# Tuning a helical minibinder against the TraA relaxase

The target is the Ti-type conjugative transfer relaxase TraA from Sphingobium yanoikuyae, or possibly one domain of it: MKGGIHRISSDRFIADWQSSDSQRQALSRSGDHNASGKVREAMAGMAKGLERDPQLESLLRNRTQELGLSSQSGQSLSQDLQRHLGRSLGRGLGL

The starting design is a 65-residue minibinder: SDEETETKIETATAALNAALDIIDIIKRKEKKKGKGKGKEEIKELKKFAIHMLNLAISTTTDILA

Predicted starting complex, target first:
């Protein structure tokens, strides 16, 4: 939530997530992979923050389609959001 | 609470670094594209860089409060 300008935390989270996810993908499509990766890291931090904010997490569980989640894994929302960002983050083609 | 603080630090750091990278991208695109072309793309990048800076500031404010 930004410094008192916005008062509805679930709407703010969704707007920030959607904007960040859209720009992350656009940066990746344009070949700006370092910037795209750093946006992904910021989004992962936003998702991890939900582990310590159960009221916000509860509100967001009713709006998962707005976050881009179509699968219901039964895991925490933080884990679902991080999975959405890509499970290959620490498991690339490294041998 | 230490884990919450570490997560906020990581989030603020990532957002700041993303903004810095995007600012460099904007400079490169303005230099290469010549005047008048790509204005909408650059405008959206500027808005998003500001968004990342605001996220970094908001998260840092929460850490220091």
């Amino acid at each position: 939530m930004k410094g008192g300008i916005h008062r509805i935390s679930s709407d703010r989270f969704i707007a920030d997530w959607q904007s960040s996810d859209s720009q992350r993908q656009a940066l990746s499509r344009s070949g700006d992979h370092n910037a795209s990766g750093k946006v992904r890291e910021a989004m992962a931090g936003m998702a991890k923050g939900l582990e310590r904010d159960p009221q916000l997490e509860s509100l967001l569980r009713n709006r998962t389609q707005e976050l881009g989640l179509s699968s219901q894994s039964g895991q925490s929302l933080s884990q679902d959001l991080q999975r959405h960002l890509g499970r290959s983050l620490g498991r690339g083609l490294g041998l | 609470s230490d884990e919450e603080t570490e997560t906020k630090i990581e989030t603020a750091t990532a957002a700041l670094n993303a903004a810095l990278d995007i600012i460099d991208i904007i400079k490169r695109k303005e230099k290469k594209k010549g005047k008048g072309k790509g204005k909408e793309e650059i405008k959206e990048l500027k808005k998003f860089a500001i968004h990342m800076l605001n996220l970094a500031i908001s998260t840092t404010t929460d850490i220091l409060a």

The site is mostly helical. The binder's first helix runs from target Arg52, past Gly45, Ala42 and Lys38, to Asp32 in a loop, while its second helix meets target Asp16, Ser20, Gln23 and Val39. All structures and binding effects here come from computation, not experiment.

Each step mutates the best design so far, called the template.

## 1. What does I25F do beside the target's loop?

I25F ranks far lower than the template. Binder Ile25 rests against target Asp32, and with phenylalanine there is no reliable model of the complex. The ring may be too bulky for this spot.

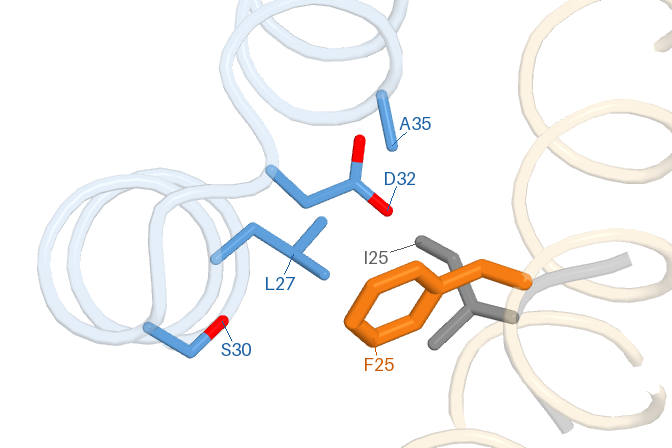
I25F, with the old side chain in gray, the new one in orange, and target Leu27, Ser30, Asp32 and Ala35 in blue. Here and below, any dashes link polar atoms that lie close in one sampled model; the description keeps to bonds found in a majority of the models.

## 2. How do D21N and L55Y fare together?

The pair is predicted to be strongly deleterious. In the template, binder Asp21 forms a salt bridge with target Lys38, and binder Leu55 grazes target Met46. The variant cannot be placed with confidence, so neither the lost charge nor the added ring can be singled out.

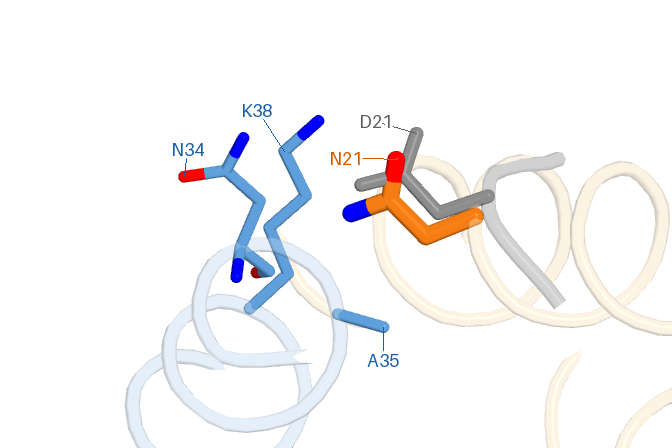
D21N laid onto the template's pose, with target Asn34, Ala35 and Lys38.

## 3. What happens with a longer side chain, T11Q?

T11Q ranks lower. Binder Thr11 lies against target Gly45, and glutamine keeps that contact while adding a hydrogen bond to the glycine's backbone. Glycine lets helices approach closely, so fitting in a long, flexible side chain may cost more than the bond returns.

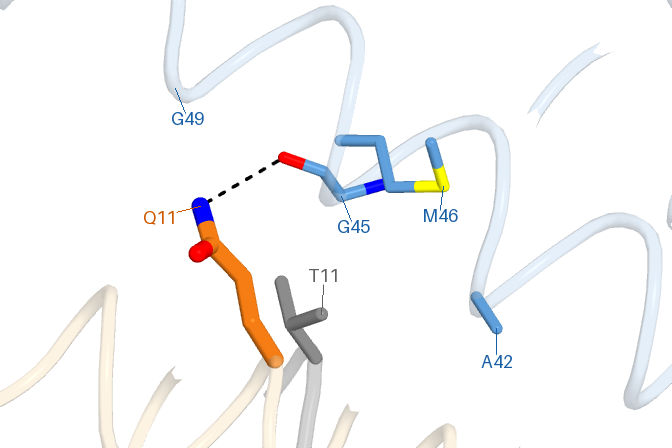
T11Q with target Ala42, Gly45, Met46 and Gly49.

## 4. What comes of pairing E4T with I25L?

This variant ranks far lower. Binder Thr4 and Leu25 still touch target Arg52 and Asp32, respectively. Elsewhere, though, binder Ile22 leaves target Leu27, binder Arg28 loses its salt bridge to target Asp32, and binder Thr7 loses its hydrogen bond to target Arg52. Leucine's different branching may unsettle the packing near the loop.

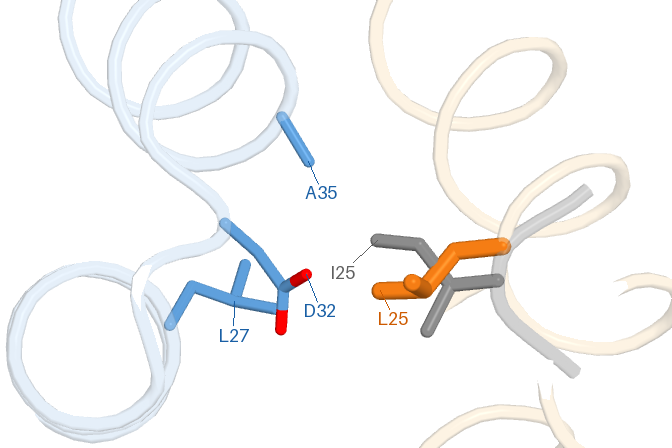
I25L with target Leu27, Asp32 and Ala35.

## 5. Does N54L matter on the second helix?

N54L is predicted to be neutral, and the template stays. Neither side chain has a lasting contact with the target, which probably explains the tolerance. New contacts elsewhere, including binder Leu55 against target Met46, bring no clear advantage.

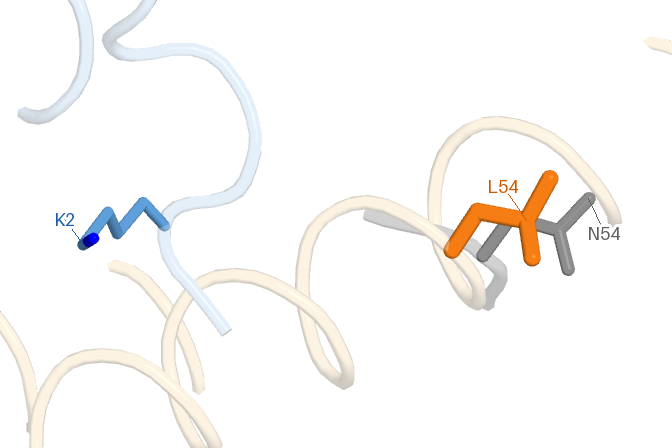
N54L with target Lys2.

## 6. How does the site respond to T7W and A15I?

Together they are predicted to be very harmful. Binder Trp7 trades threonine's hydrogen bond to target Arg52 for one to the backbone of target Gly45. Binder Ile15 presses on target Ala42, which alanine only brushed. The added bulk may keep the helices from seating well, though the contacts alone do not explain the drop.

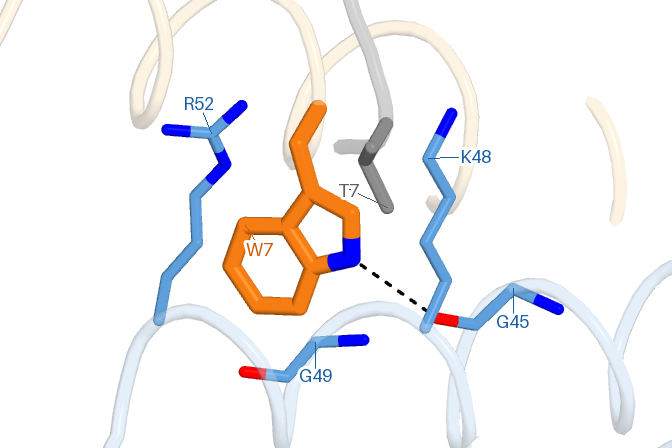
T7W with target Gly45, Lys48, Gly49 and Arg52.

## 7. What does removing a charge with E4M do?

E4M ranks about level with the template and is not kept. Methionine lies along target Arg52 as binder Glu4 does, suggesting that the charge is dispensable. Binder Thr7 loses its hydrogen bond to that arginine at no evident cost.

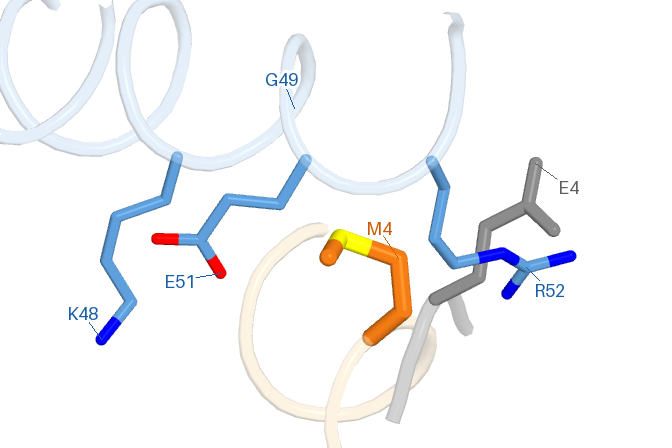
E4M with target Lys48, Gly49, Glu51 and Arg52.

## 8. Where do E10Y and L45E take the design?

It ranks lower. Binder Glu10 only skims target Lys48, whereas Tyr10 hydrogen-bonds to target Glu41 and touches Gly45. Binder Glu45 gives up leucine's light contact with target Leu27, and the binder's Arg28 salt bridge and Thr7 hydrogen bond disappear. These losses may outweigh the gains, but either mutation could be responsible.

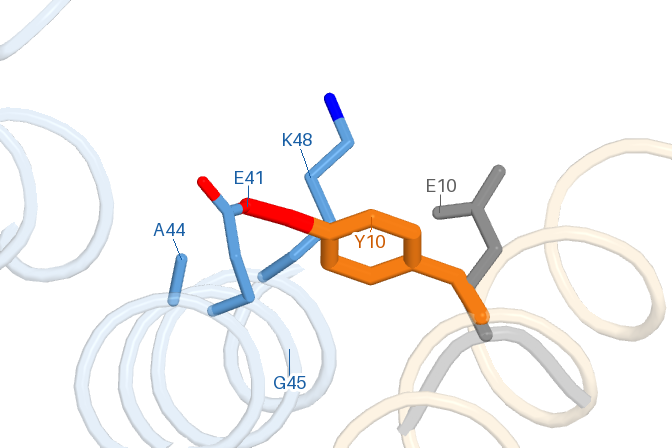
E10Y with target Glu41, Ala44, Gly45 and Lys48.

## 9. What is the effect of A14V with F48Y?

The combination ranks far lower. Binder Val14 adds target Lys38 to alanine's contacts with Glu41 and Ala42. Binder Tyr48 leaves target Ser20 and Val39 for Ala26 and Leu27, staying on Gln23 with a backbone hydrogen bond. The shifted ring and crowding by valine are both plausible causes.

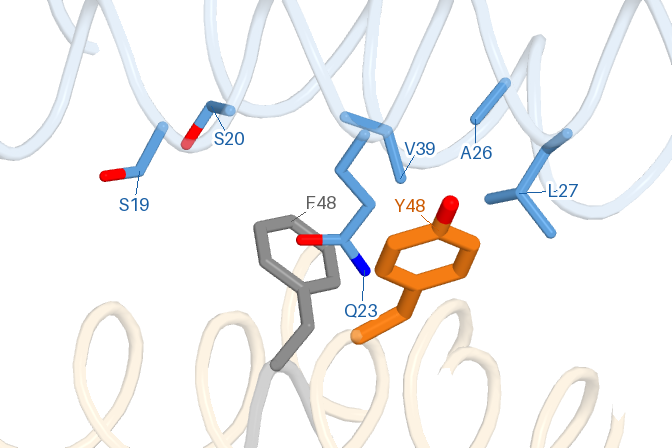
F48Y with target Ser19, Ser20, Gln23, Ala26, Leu27 and Val39.

## 10. How do the charge changes E3R and L55E play out?

They are predicted to be strongly deleterious, and no dependable pose emerges. E3R replaces the binder's salt bridge partner for target Arg52 with a like charge, while L55E puts a carboxylate near hydrophobic target Met46. Either could be unfavorable.

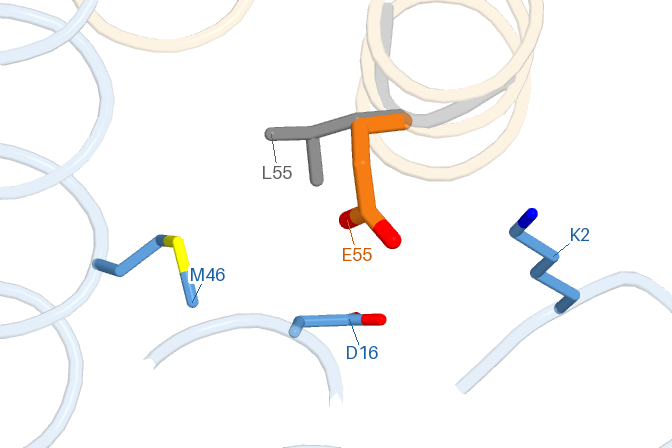
L55E laid onto the template's pose, with target Lys2, Asp16 and Met46.

## 11. What about E3L alone?

E3L is predicted to be harmless, though it is not adopted. Binder Glu3's salt bridge to target Arg52 goes, and leucine makes no steady contact in its place. A charge pair near the end of a helix is often exposed to water, so this one may contribute little.

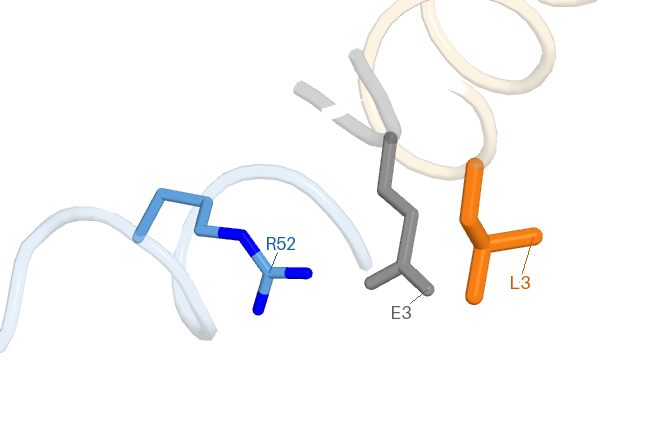
E3L with target Arg52.

## 12. What does E4T do by itself?

E4T is predicted to be neutral, leaving the template unchanged. Like glutamate, binder Thr4 rests on target Arg52. This points to I25L, alone or in combination, as the source of the large drop in step 4.

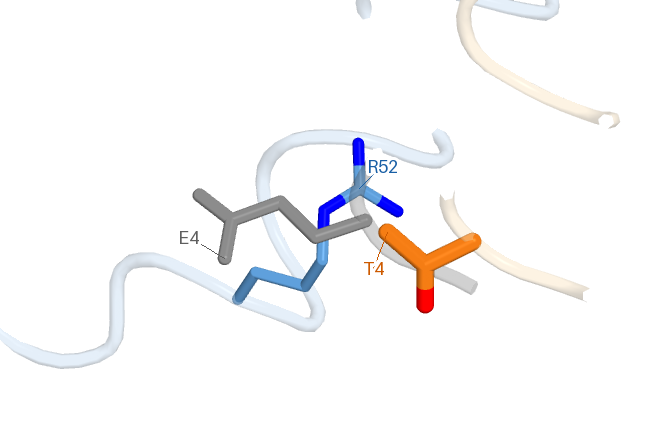
E4T with target Arg52.

## 13. How does the binder fare with E10L and I22N?

It ranks far lower, with no trustworthy placement on the target. In the template, binder Glu10 hardly reaches target Lys48, while binder Ile22 packs against target Leu27. Making that hydrophobic contact polar seems the likelier cause, but I22N is not tested alone.

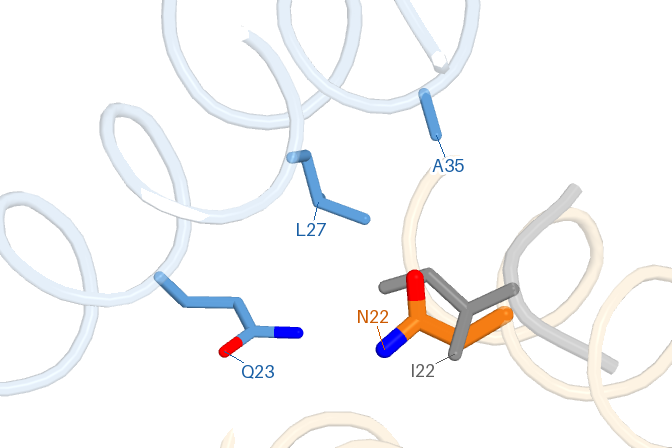
I22N with target Gln23, Leu27 and Ala35.

## 14. What follows from two arginines, E3R and A14R?

This pair is predicted to be very harmful. Binder Arg3 loses glutamate's contact with target Arg52, while binder Arg14 keeps alanine's partners, target Glu41 and Ala42, without forming a salt bridge. Since step 11 tolerates losing the Glu3 bridge, suspicion falls on bulk at binder position 14 or the added positive charge.

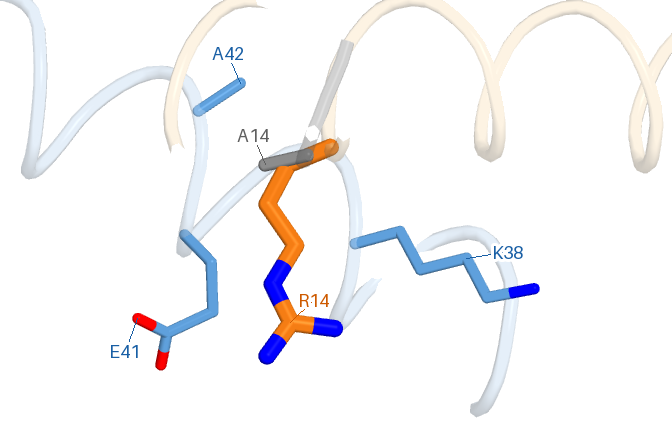
A14R with target Lys38, Glu41 and Ala42.

## 15. What happens when K8R joins D21L?

The variant ranks higher and becomes the template. Binder Arg8 reaches target Arg52 despite their like charges, where lysine had no steady contact. Binder Leu21 gives up aspartate's salt bridge to target Lys38 and lies against target Asn34 and Ala35.

Elsewhere, binder His51 gains a hydrogen bond to target Ser20, binder Leu55 settles on target Met46, and binder Thr7 loses its hydrogen bond. Leucine may be easier to bury than aspartate, and arginines can stack, but neither mutation can be credited alone.

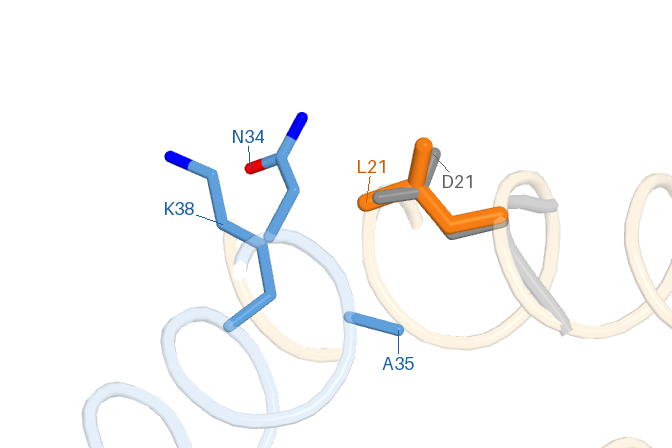
D21L with target Asn34, Ala35 and Lys38.

## 16. How does exchanging rings with H51F turn out?

H51F is predicted to be beneficial and is carried forward. Binder Phe51 keeps histidine's contact with target Asp16, loses the hydrogen bond to Ser20 and reaches Met46. Binder Met52 also meets target Ala42. A nonpolar ring probably suits the methionine's surface better than histidine does.

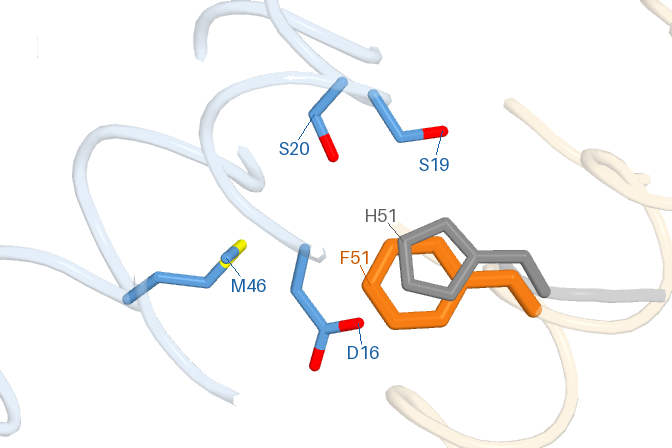
H51F with target Asp16, Ser19, Ser20 and Met46.

## 17. What does F48I do one turn away?

F48I ranks far lower than the new template. Binder Phe48 spans target Ser20, Gln23 and Val39, but isoleucine reaches only Gln23. The shorter, branched side chain apparently cannot cover the same surface, even though binder Met52 now touches target Val39.

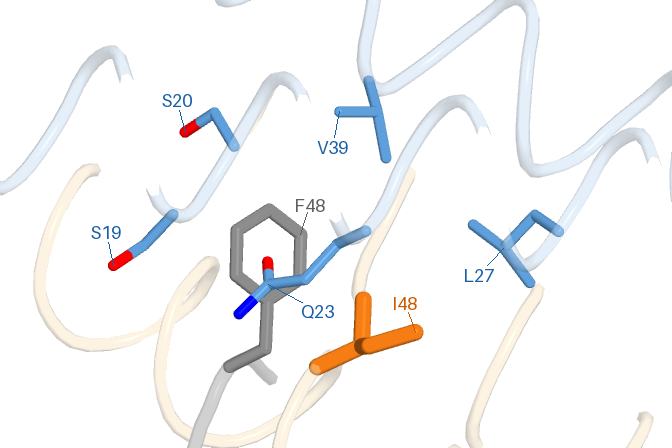
F48I with target Ser19, Ser20, Gln23, Leu27 and Val39.

## 18. What comes of E4D with N17E?

The pair is predicted to be neutral and is not kept. Binder Asp4 and Glu17 retain the contacts with target Arg52 and Lys38, respectively, and each adds a salt bridge. The attraction may do little more than repay the cost of drawing those charges away from water.

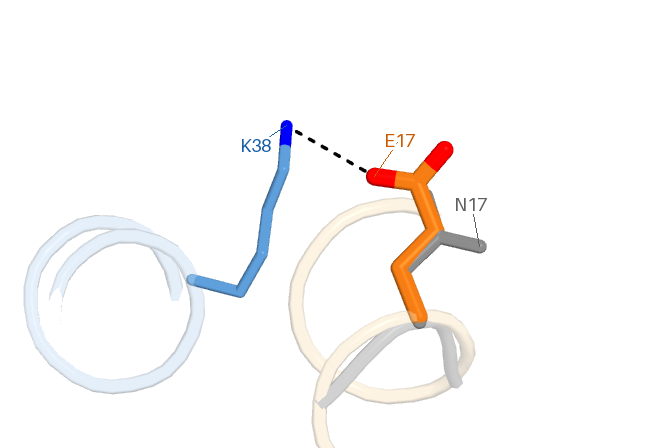
N17E with target Lys38.

## What this target wants from a binder

The best design carries K8R, D21L and H51F, ranks far higher than the start, and has a confidently predicted interface: SDEETETRIETATAALNAALLIIDIIKRKEKKKGKGKGKEEIKELKKFAIFMLNLAISTTTDILA

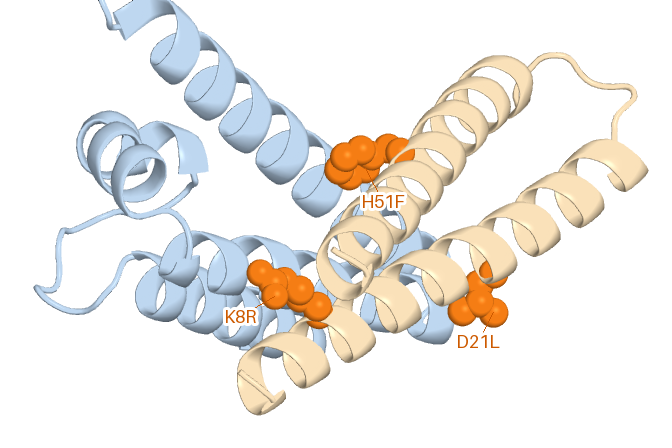
The final complex, with the target in pale blue, the binder in pale orange and the side chains that differ from the start as orange spheres.

The predictions favor nonpolar side chains of the right shape. On the binder's second helix, that means Phe48 across target Ser20, Gln23 and Val39, with binder Phe51 and Leu55 on target Met46. On the first helix, they favor binder Ile22 against target Leu27, and binder Ile25 and Arg28 at target Asp32. Binder Leu21, on target Asn34 and Ala35, is favored together with binder Arg8.

Where the first helix crosses target Ala42 and Gly45, the predictions prefer the binder's small Thr11, Ala14 and Ala15, although only position 11 is tested alone. Other binder positions are more forgiving: 4 accepts methionine or threonine, and 3 and 54 accept leucine.

The changes to avoid in the binder are extra bulk at those small residues, replacements for Ile25 or Phe48 and, on the weaker evidence of paired mutations, polar groups at positions 22 and 55. An added hydrogen bond or salt bridge is not enough to improve predicted binding here, where a close fit appears to matter more.